The target was a bacterial pyridoxamine 5'-phosphate oxidase family protein.

Target sequence: MSRRELIKMTDEETDAFLADRHTMNLATHNHDGTIHLVAMWYGILDDGTIGFETFERSQKVQNLRRDARVTALVEDGDSYDQLRGAELVGTMELTDDQDTLMAIALSVIGRYQPEIAEADRWAVAEMMVRKRIAMLLRPEKRVTWDHRKLEGGY

Starting minibinder sequence: LDEEEKFIVDGLSFTALRGLAQLLVFEAKKFDPNSPNAEREKDDYNFFMETFDYIVSLEPELAKER

Predicted starting complex, target first:
């Protein structure tokens, strides 16, 4: 078994890693062939879909309307033995559906700002989704690593 | 901000106002006025900063979140 296979996360481990509080880096394709890269907070919908909300007129949305291909990265770790990451390769679906936007916003609030009281979260989400469009990540491939699995190599 | 938007914000607790202010600033900081996209994006940016300014009018100590 190769070292790469030894450190690969299972699908369950990948889902758990993505459910932790991280920032996801999104790469989209500019018209001139360069990469537009942005750090995003993300929601996780009930069916496990990773979703974002963003300015409808932003550069990333213009890029995705032209070319839906996206690469996303989440990683952590401050030392070699602690490195973890997930690269998600696929396409991004855009939608202005208000129920979808609200679900993403509520997930983002719960994940990144849990101190906001439950009674306030709907109202906060209503303010956050204005002028926004939803991005739904459709992964076709997940490339993962968890160096904590090398612990036995001591 | 329209009257419905003000009504929503007026009803928020302090913790919710702070959380919303932080979210607005986080997103507004992504705006680049020197970008070729600035004209396309400025109305969205202005909405977020108008909302932030309204929050500060209610809770002046939240000006530090900018």
């Amino acid at each position: 078994m190769s070292r790469r296979e030894l450190i690969k996360m299972t699908d369950e481990e990948t889902d758990a890693f993505l459910a932790d509080r991280h920032t996801m880096n999104l790469a989209t394709h500019n018209h001139d062939g360069t990469i537009h890269l942005v750090a995003m907070w993300y929601g996780i919908l009930d069916d496990g879909t990773i979703g974002f909300e963003t300015f409808e007129r932003s550069q990333k949305v213009q890029n995705l309307r032209r070319d839906a291909r996206v690469t996303a990265l989440v990683e952590d770790g401050d030392s070699y033995d602690q490195l973890r990451g997930a690269e998600l390769v696929g396409t991004m679906e855009l939608t202005d559906d208000q129920d979808t936007l609200m679900a993403i916003a509520l997930s983002v609030i719960g994940r990144y700002q849990p101190e906001i009281a439950e009674a306030d979260r709907w109202a906060v989400a209503e303010m956050m989704v204005r002028k926004r469009i939803a991005m739904l990540l459709r992964p076709e491939k997940r490339v993962t690593w968890d160096h904590r699995k090398l612990e036995g190599g001591y | 901000l329209d009257e419905e938007e003000k009504f929503i914000v007026d009803g928020l607790s302090f913790t919710a106002l702070r959380g919303l202010a932080q979210l607005l600033v986080f997103e507004a900081k992504k705006f680049d006025p020197n970008s070729p996209n600035a004209e396309r994006e400025k109305d969205d940016y202005n909405f977020f900063m108008e909302t932030f300014d309204y929050i500060v009018s209610l809770e002046p100590e939240l000006a530090k979140e900018r």

All structures and binding outcomes described here were computed rather than measured.

## Candidate 1

The starting design served as the first template, and its helix 3 received the mutation Phe48 to Thr. The phenylalanine had rested against target Phe55 and Arg132. This candidate came out far ahead in the prediction and became the template. Thr48 only grazed target Phe55, which now also met binder Glu27. The large ring may have crowded this part of the interface.

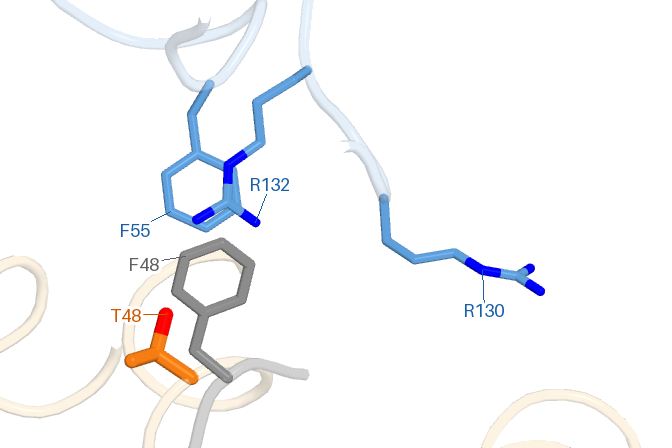
Phe48 to Thr, with the old side chain in gray, the new one in orange, and target Phe55, Arg130 and Arg132 in blue. In every panel, a dashed line is a polar contact in that particular model; the text follows the consensus of the predictions, so the two can differ.

## Candidate 2

Binder Val9, which lay against target Met127 from helix 1, was mutated to Trp. The candidate scored far below the template. Trp9 still reached Met127, but binder Ile8 lost target Ala123 and Glu126, and binder Glu4 lost its salt bridge to target Arg130. The bulky indole probably displaced helix 1.

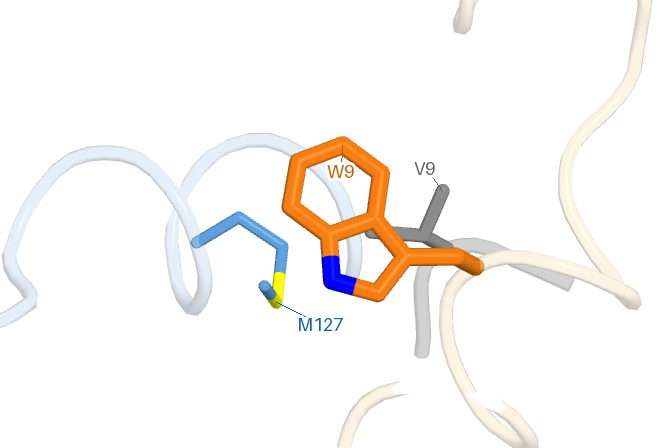
Val9 to Trp, beside target Met127.

## Candidate 3

Asp2 to Leu altered a binder loop residue that only brushed target Arg130. The prediction was essentially unchanged, and the template was kept. Leu2 found no stable partner, suggesting that this position contributed little, although binder Phe26 also lost contact with target Trp41.

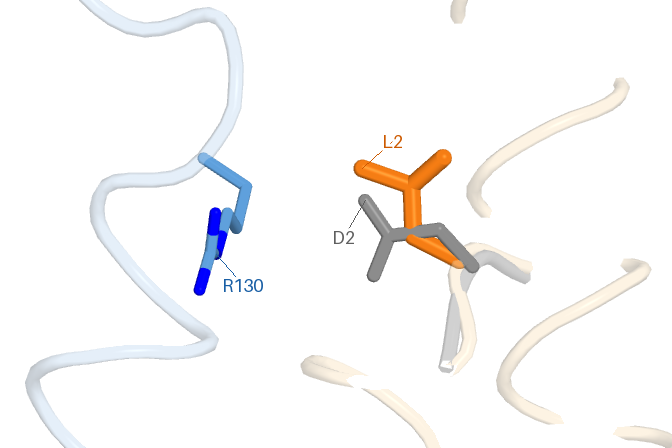
Asp2 to Leu, shown with target Arg130.

## Candidate 4

Ser13 to Pro replaced a binder loop residue that was hydrogen-bonded to target Asp120. The candidate scored level with the template and was not adopted. Proline leaned on Asp120 instead, and contacts were both gained and lost along binder helices 2 and 3, perhaps offsetting one another.

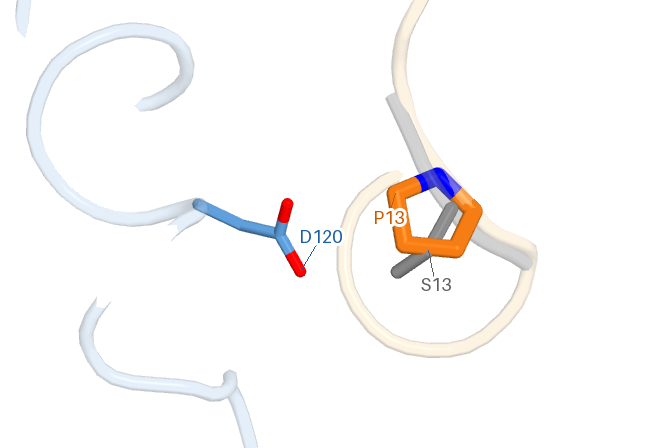
Ser13 to Pro, beside target Asp120.

## Candidate 5

In binder helix 3, Asp44 was mutated to Ile. The aspartate had contacted target Phe55 and Lys131, forming a salt bridge with the latter. This candidate came out behind in the prediction. Ile44 touched both residues but could not pair with the lysine's charge, a likely cause of the decline. Hydrogen bonds from binder Asn37 and Arg40 also shifted or disappeared.

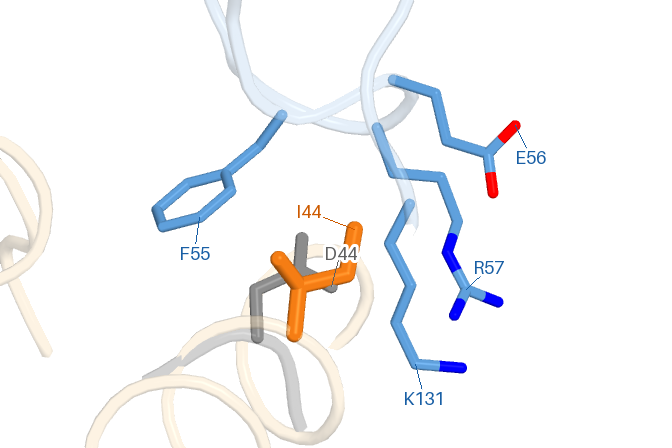
Asp44 to Ile, with target Phe55, Glu56, Arg57 and Lys131.

## Candidate 6

Thr51 to Tyr enlarged a residue of binder helix 3 that scarcely reached target Met127. It scored below the template. Tyr51 settled against Met127, while binder Ile8 lost target Glu126. A rigid ring here may have disturbed the seating of helix 1, which shared that methionine.

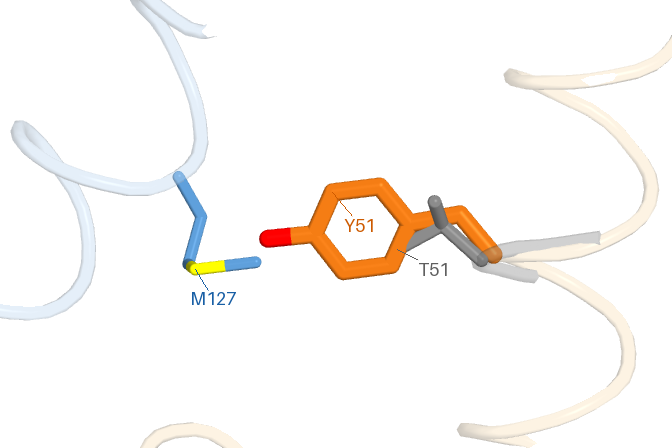
Thr51 to Tyr, beside target Met127.

## Candidate 7

Binder Leu12, a loop residue nestled against target Val124, was mutated to Lys. The prediction placed this candidate far behind. The binder could not be positioned reliably, so its new contacts were unknown. Forcing a charge onto a nonpolar patch was a plausible cause.

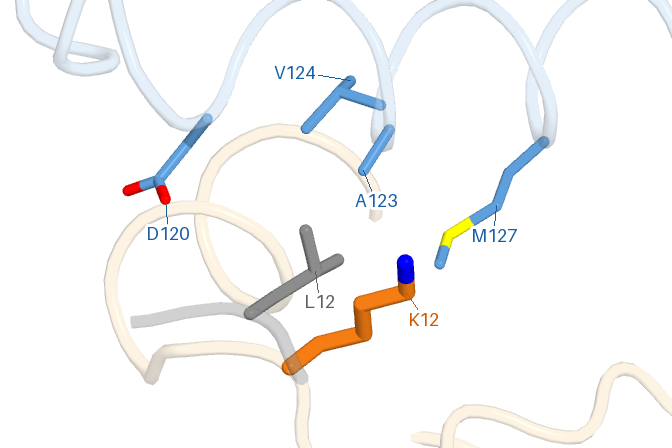
Leu12 to Lys, with target Asp120, Ala123, Val124 and Met127.

## Candidate 8

Glu27 to Phe changed a residue of binder helix 2 that lay against target Phe55. The candidate scored below the template. The ring contacted target Glu53, Phe55, Met128 and Arg132, but hydrogen bonds along binder helix 3 rearranged and binder Glu4 lost its salt bridge. The broader packing may not have repaid the cost of covering charged target groups with a nonpolar ring.

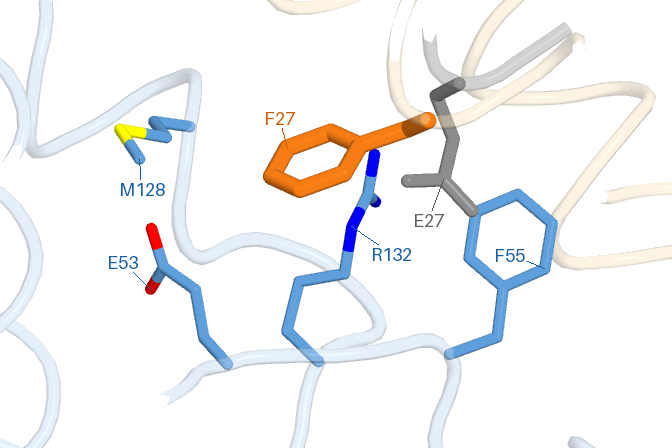
Glu27 to Phe, with target Glu53, Phe55, Met128 and Arg132.

## Candidate 9

In binder helix 1, Glu4, a salt-bridge partner of target Arg130, was mutated to Tyr. The candidate came out about even, leaving the template in place. Tyr4 formed a hydrogen bond to target Glu126, which may have compensated for the lost ion pair.

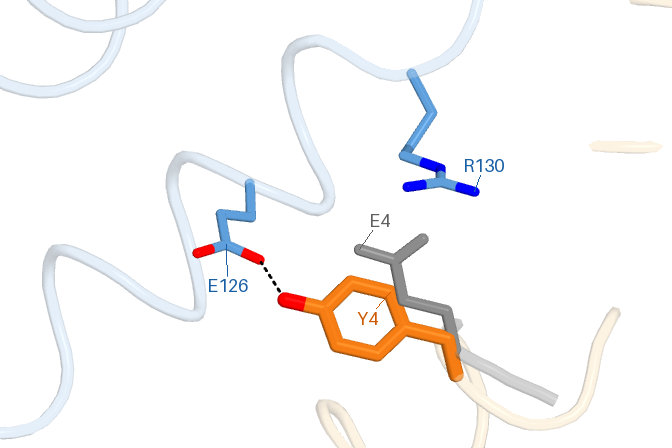
Glu4 to Tyr, with target Glu126 and Arg130.

## Candidate 10

Leu23 to Tyr replaced a residue of binder helix 2 that touched target Trp41, Gln113 and Met128. This candidate scored above the template and succeeded it, carrying both Tyr23 and Thr48 forward. The tyrosine stayed against Trp41 and Met128 and added hydrogen bonds to target Glu53 and Arg132, while binder Glu27 left target Phe55. Tyrosine probably suited this mixed site because its ring preserved nonpolar packing while its hydroxyl reached the charged groups.

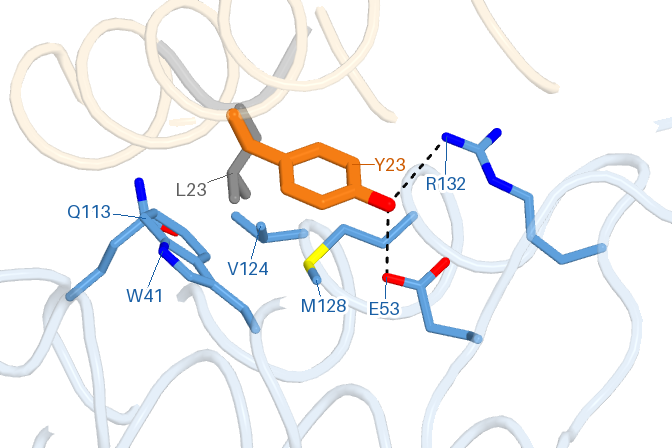
Leu23 to Tyr, with target Trp41, Glu53, Gln113, Val124, Met128 and Arg132.

## Candidate 11

Binder Thr15, which met target Glu115 from helix 2, was mutated to Ile. The prediction hardly moved, and the mutation was not retained. Ile15 kept that contact, and binder Leu12 gained one with target Asp120. The threonine hydroxyl appeared dispensable.

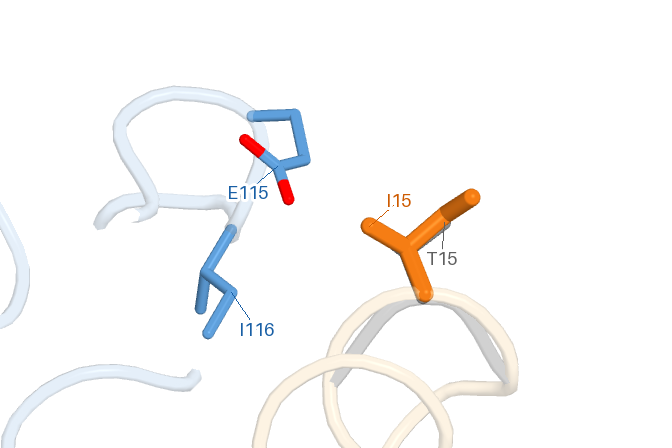
Thr15 to Ile, with target Glu115 and Ile116.

## Candidate 12

Ile8 to Arg altered a residue of binder helix 1 lying across target Ala123, Glu126 and Met127. It scored on a par with the template, which was kept. Arg8 preserved those contacts and formed a salt bridge with Glu126, but the bridge between binder Glu4 and target Arg130 disappeared, possibly cancelling the gain.

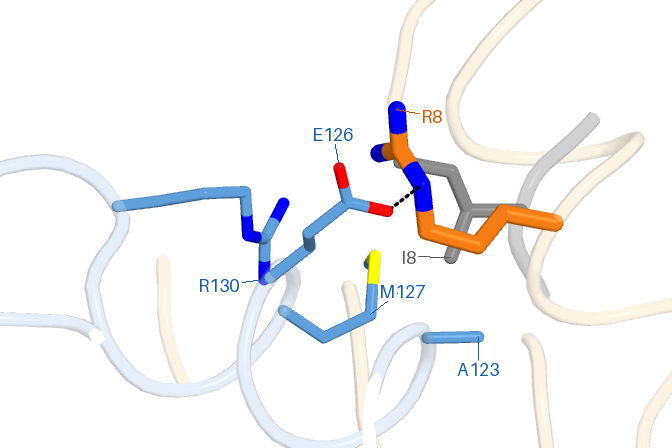
Ile8 to Arg, with target Ala123, Glu126, Met127 and Arg130.

## Candidate 13

Binder Thr48, in marginal contact with target Phe55, was mutated to Ile. The candidate came out neither ahead nor behind, so threonine stayed. Ile48 made fuller contact with Phe55. Together with candidate 1, this suggested that compact size mattered more here than polarity.

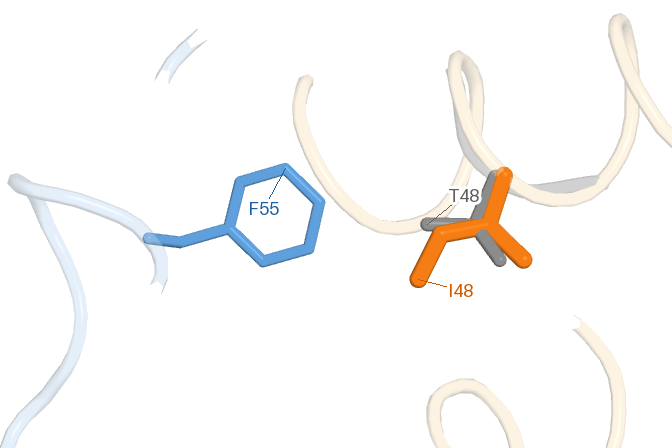
Thr48 to Ile, beside target Phe55.

## Candidate 14

Gly11 to Ser added a side chain at the end of binder helix 1, where glycine had just skimmed target Asp120. The candidate scored about the same and was set aside. Ser11 only grazed target Asp120 and Ala123, probably too lightly to matter.

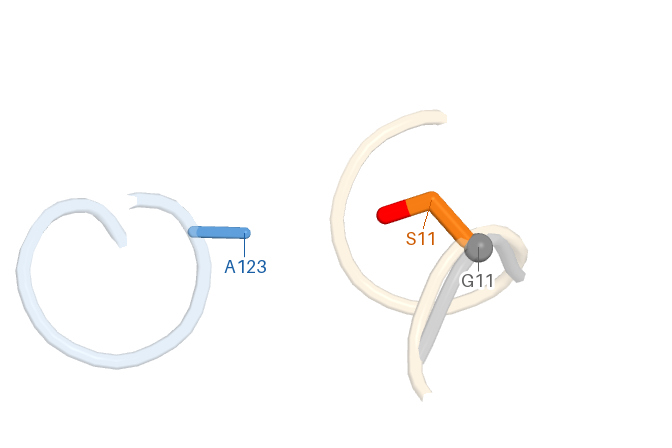
Gly11 to Ser, beside target Ala123.

## Candidate 15

Thr15 to Arg placed a positive charge at the binder position resting on target Glu115. The prediction showed no real difference, and the template stood. Arg15 made only glancing contact with target Glu115 and Ile116, without a salt bridge. As with isoleucine, the position seemed tolerant but offered little gain.

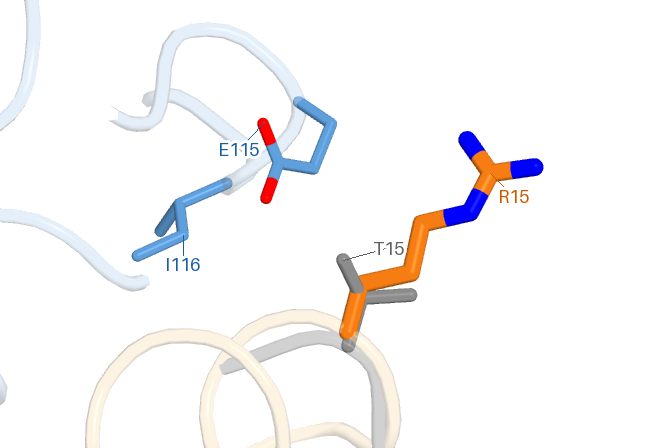
Thr15 to Arg, with target Glu115 and Ile116.

## Candidate 16

In binder helix 1, Glu5 was mutated to Ser. The glutamate had lain against target Met127 and Arg130 and paired with the arginine's charge. This candidate scored level with the template and was not kept. Ser5 still touched Met127 and hydrogen-bonded to Arg130. Binder Glu4 also lost its salt bridge, suggesting that ion pairing with Arg130 was not essential.

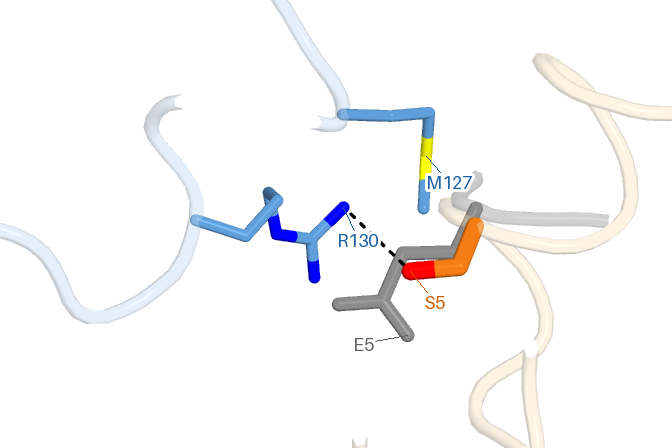
Glu5 to Ser, with target Met127 and Arg130.

## Candidate 17

Phe47 to Leu reduced a residue of binder helix 3 that contacted target Phe55, Arg130 and Lys131. It came out about even in the prediction, and the template remained. Leu47 kept Arg130 and Lys131 but not Phe55. Gains elsewhere, including a hydrogen bond from binder Thr51 to target Arg130, may have balanced this and other losses.

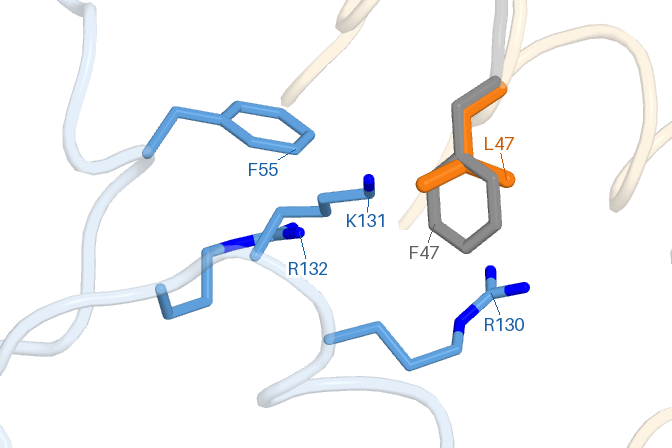
Phe47 to Leu, with target Phe55, Arg130, Lys131 and Arg132.

## Candidate 18

Binder Thr51, only just within reach of target Met127, was mutated to Met. The candidate scored much like the template and was not adopted. Met51 lay against Met127, and binder Ile8 lost target Glu126, as it had with tyrosine. That loss alone therefore seemed not to explain candidate 6; a flexible chain may simply have fitted more easily than a ring, although the templates differed.

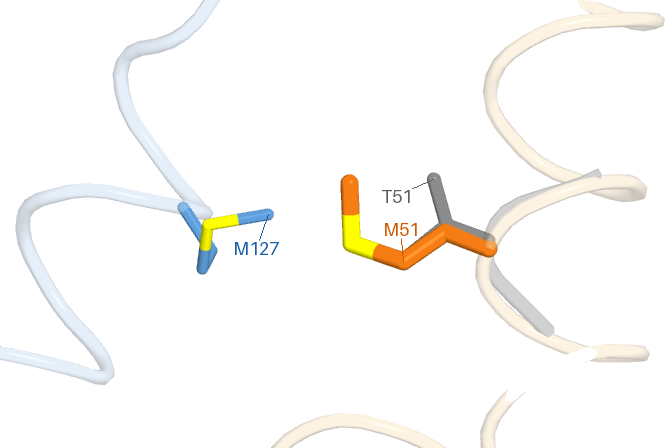
Thr51 to Met, beside target Met127.

## Final design and target preferences

The best design overall was candidate 10, which combined Phe48 to Thr with Leu23 to Tyr and came out far ahead of the starting design in the prediction.

Final sequence: LDEEEKFIVDGLSFTALRGLAQYLVFEAKKFDPNSPNAEREKDDYNFTMETFDYIVSLEPELAKER

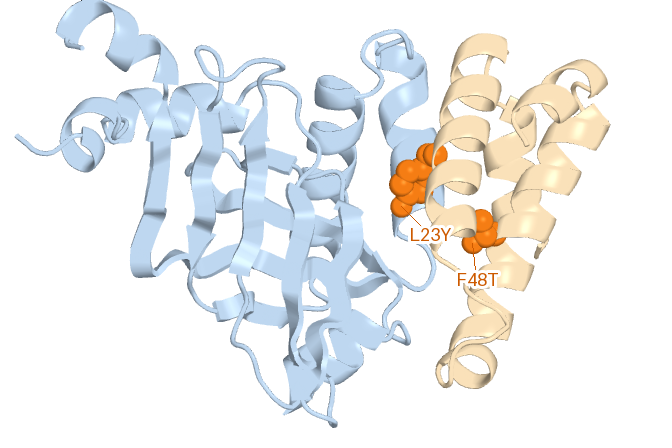
The final complex, with the target in pale blue, the binder in pale orange, and the side chains changed by Leu23 to Tyr and Phe48 to Thr as orange spheres.

The predictions favored aliphatic side chains against the target helix bearing Ala123, Val124 and Met127, notably binder Val9 and Leu12, with Ile8 and Leu20 packing alongside. At binder position 23 they favored tyrosine, which joined packing on target Trp41 and Met128 with hydrogen bonds to target Glu53 and Arg132. Near target Phe55, they favored a compact residue, Thr or Ile, at binder position 48 and an aspartate at 44 to pair with target Lys131. Binder Asn37, Arg40 and Glu41 supplied hydrogen bonds around target Arg57 and Gln59, although these positions were never varied.

The predictions disfavored large aromatic residues at binder positions 9, 27, 48 and 51, lysine at 12, and isoleucine in place of the charge at 44. Binder positions 2, 4, 5, 8, 11, 13, 15 and 47 tolerated the mutations tried without benefiting. Predicted binding thus appeared to depend more on matching side-chain size and polarity to each site than on adding contacts.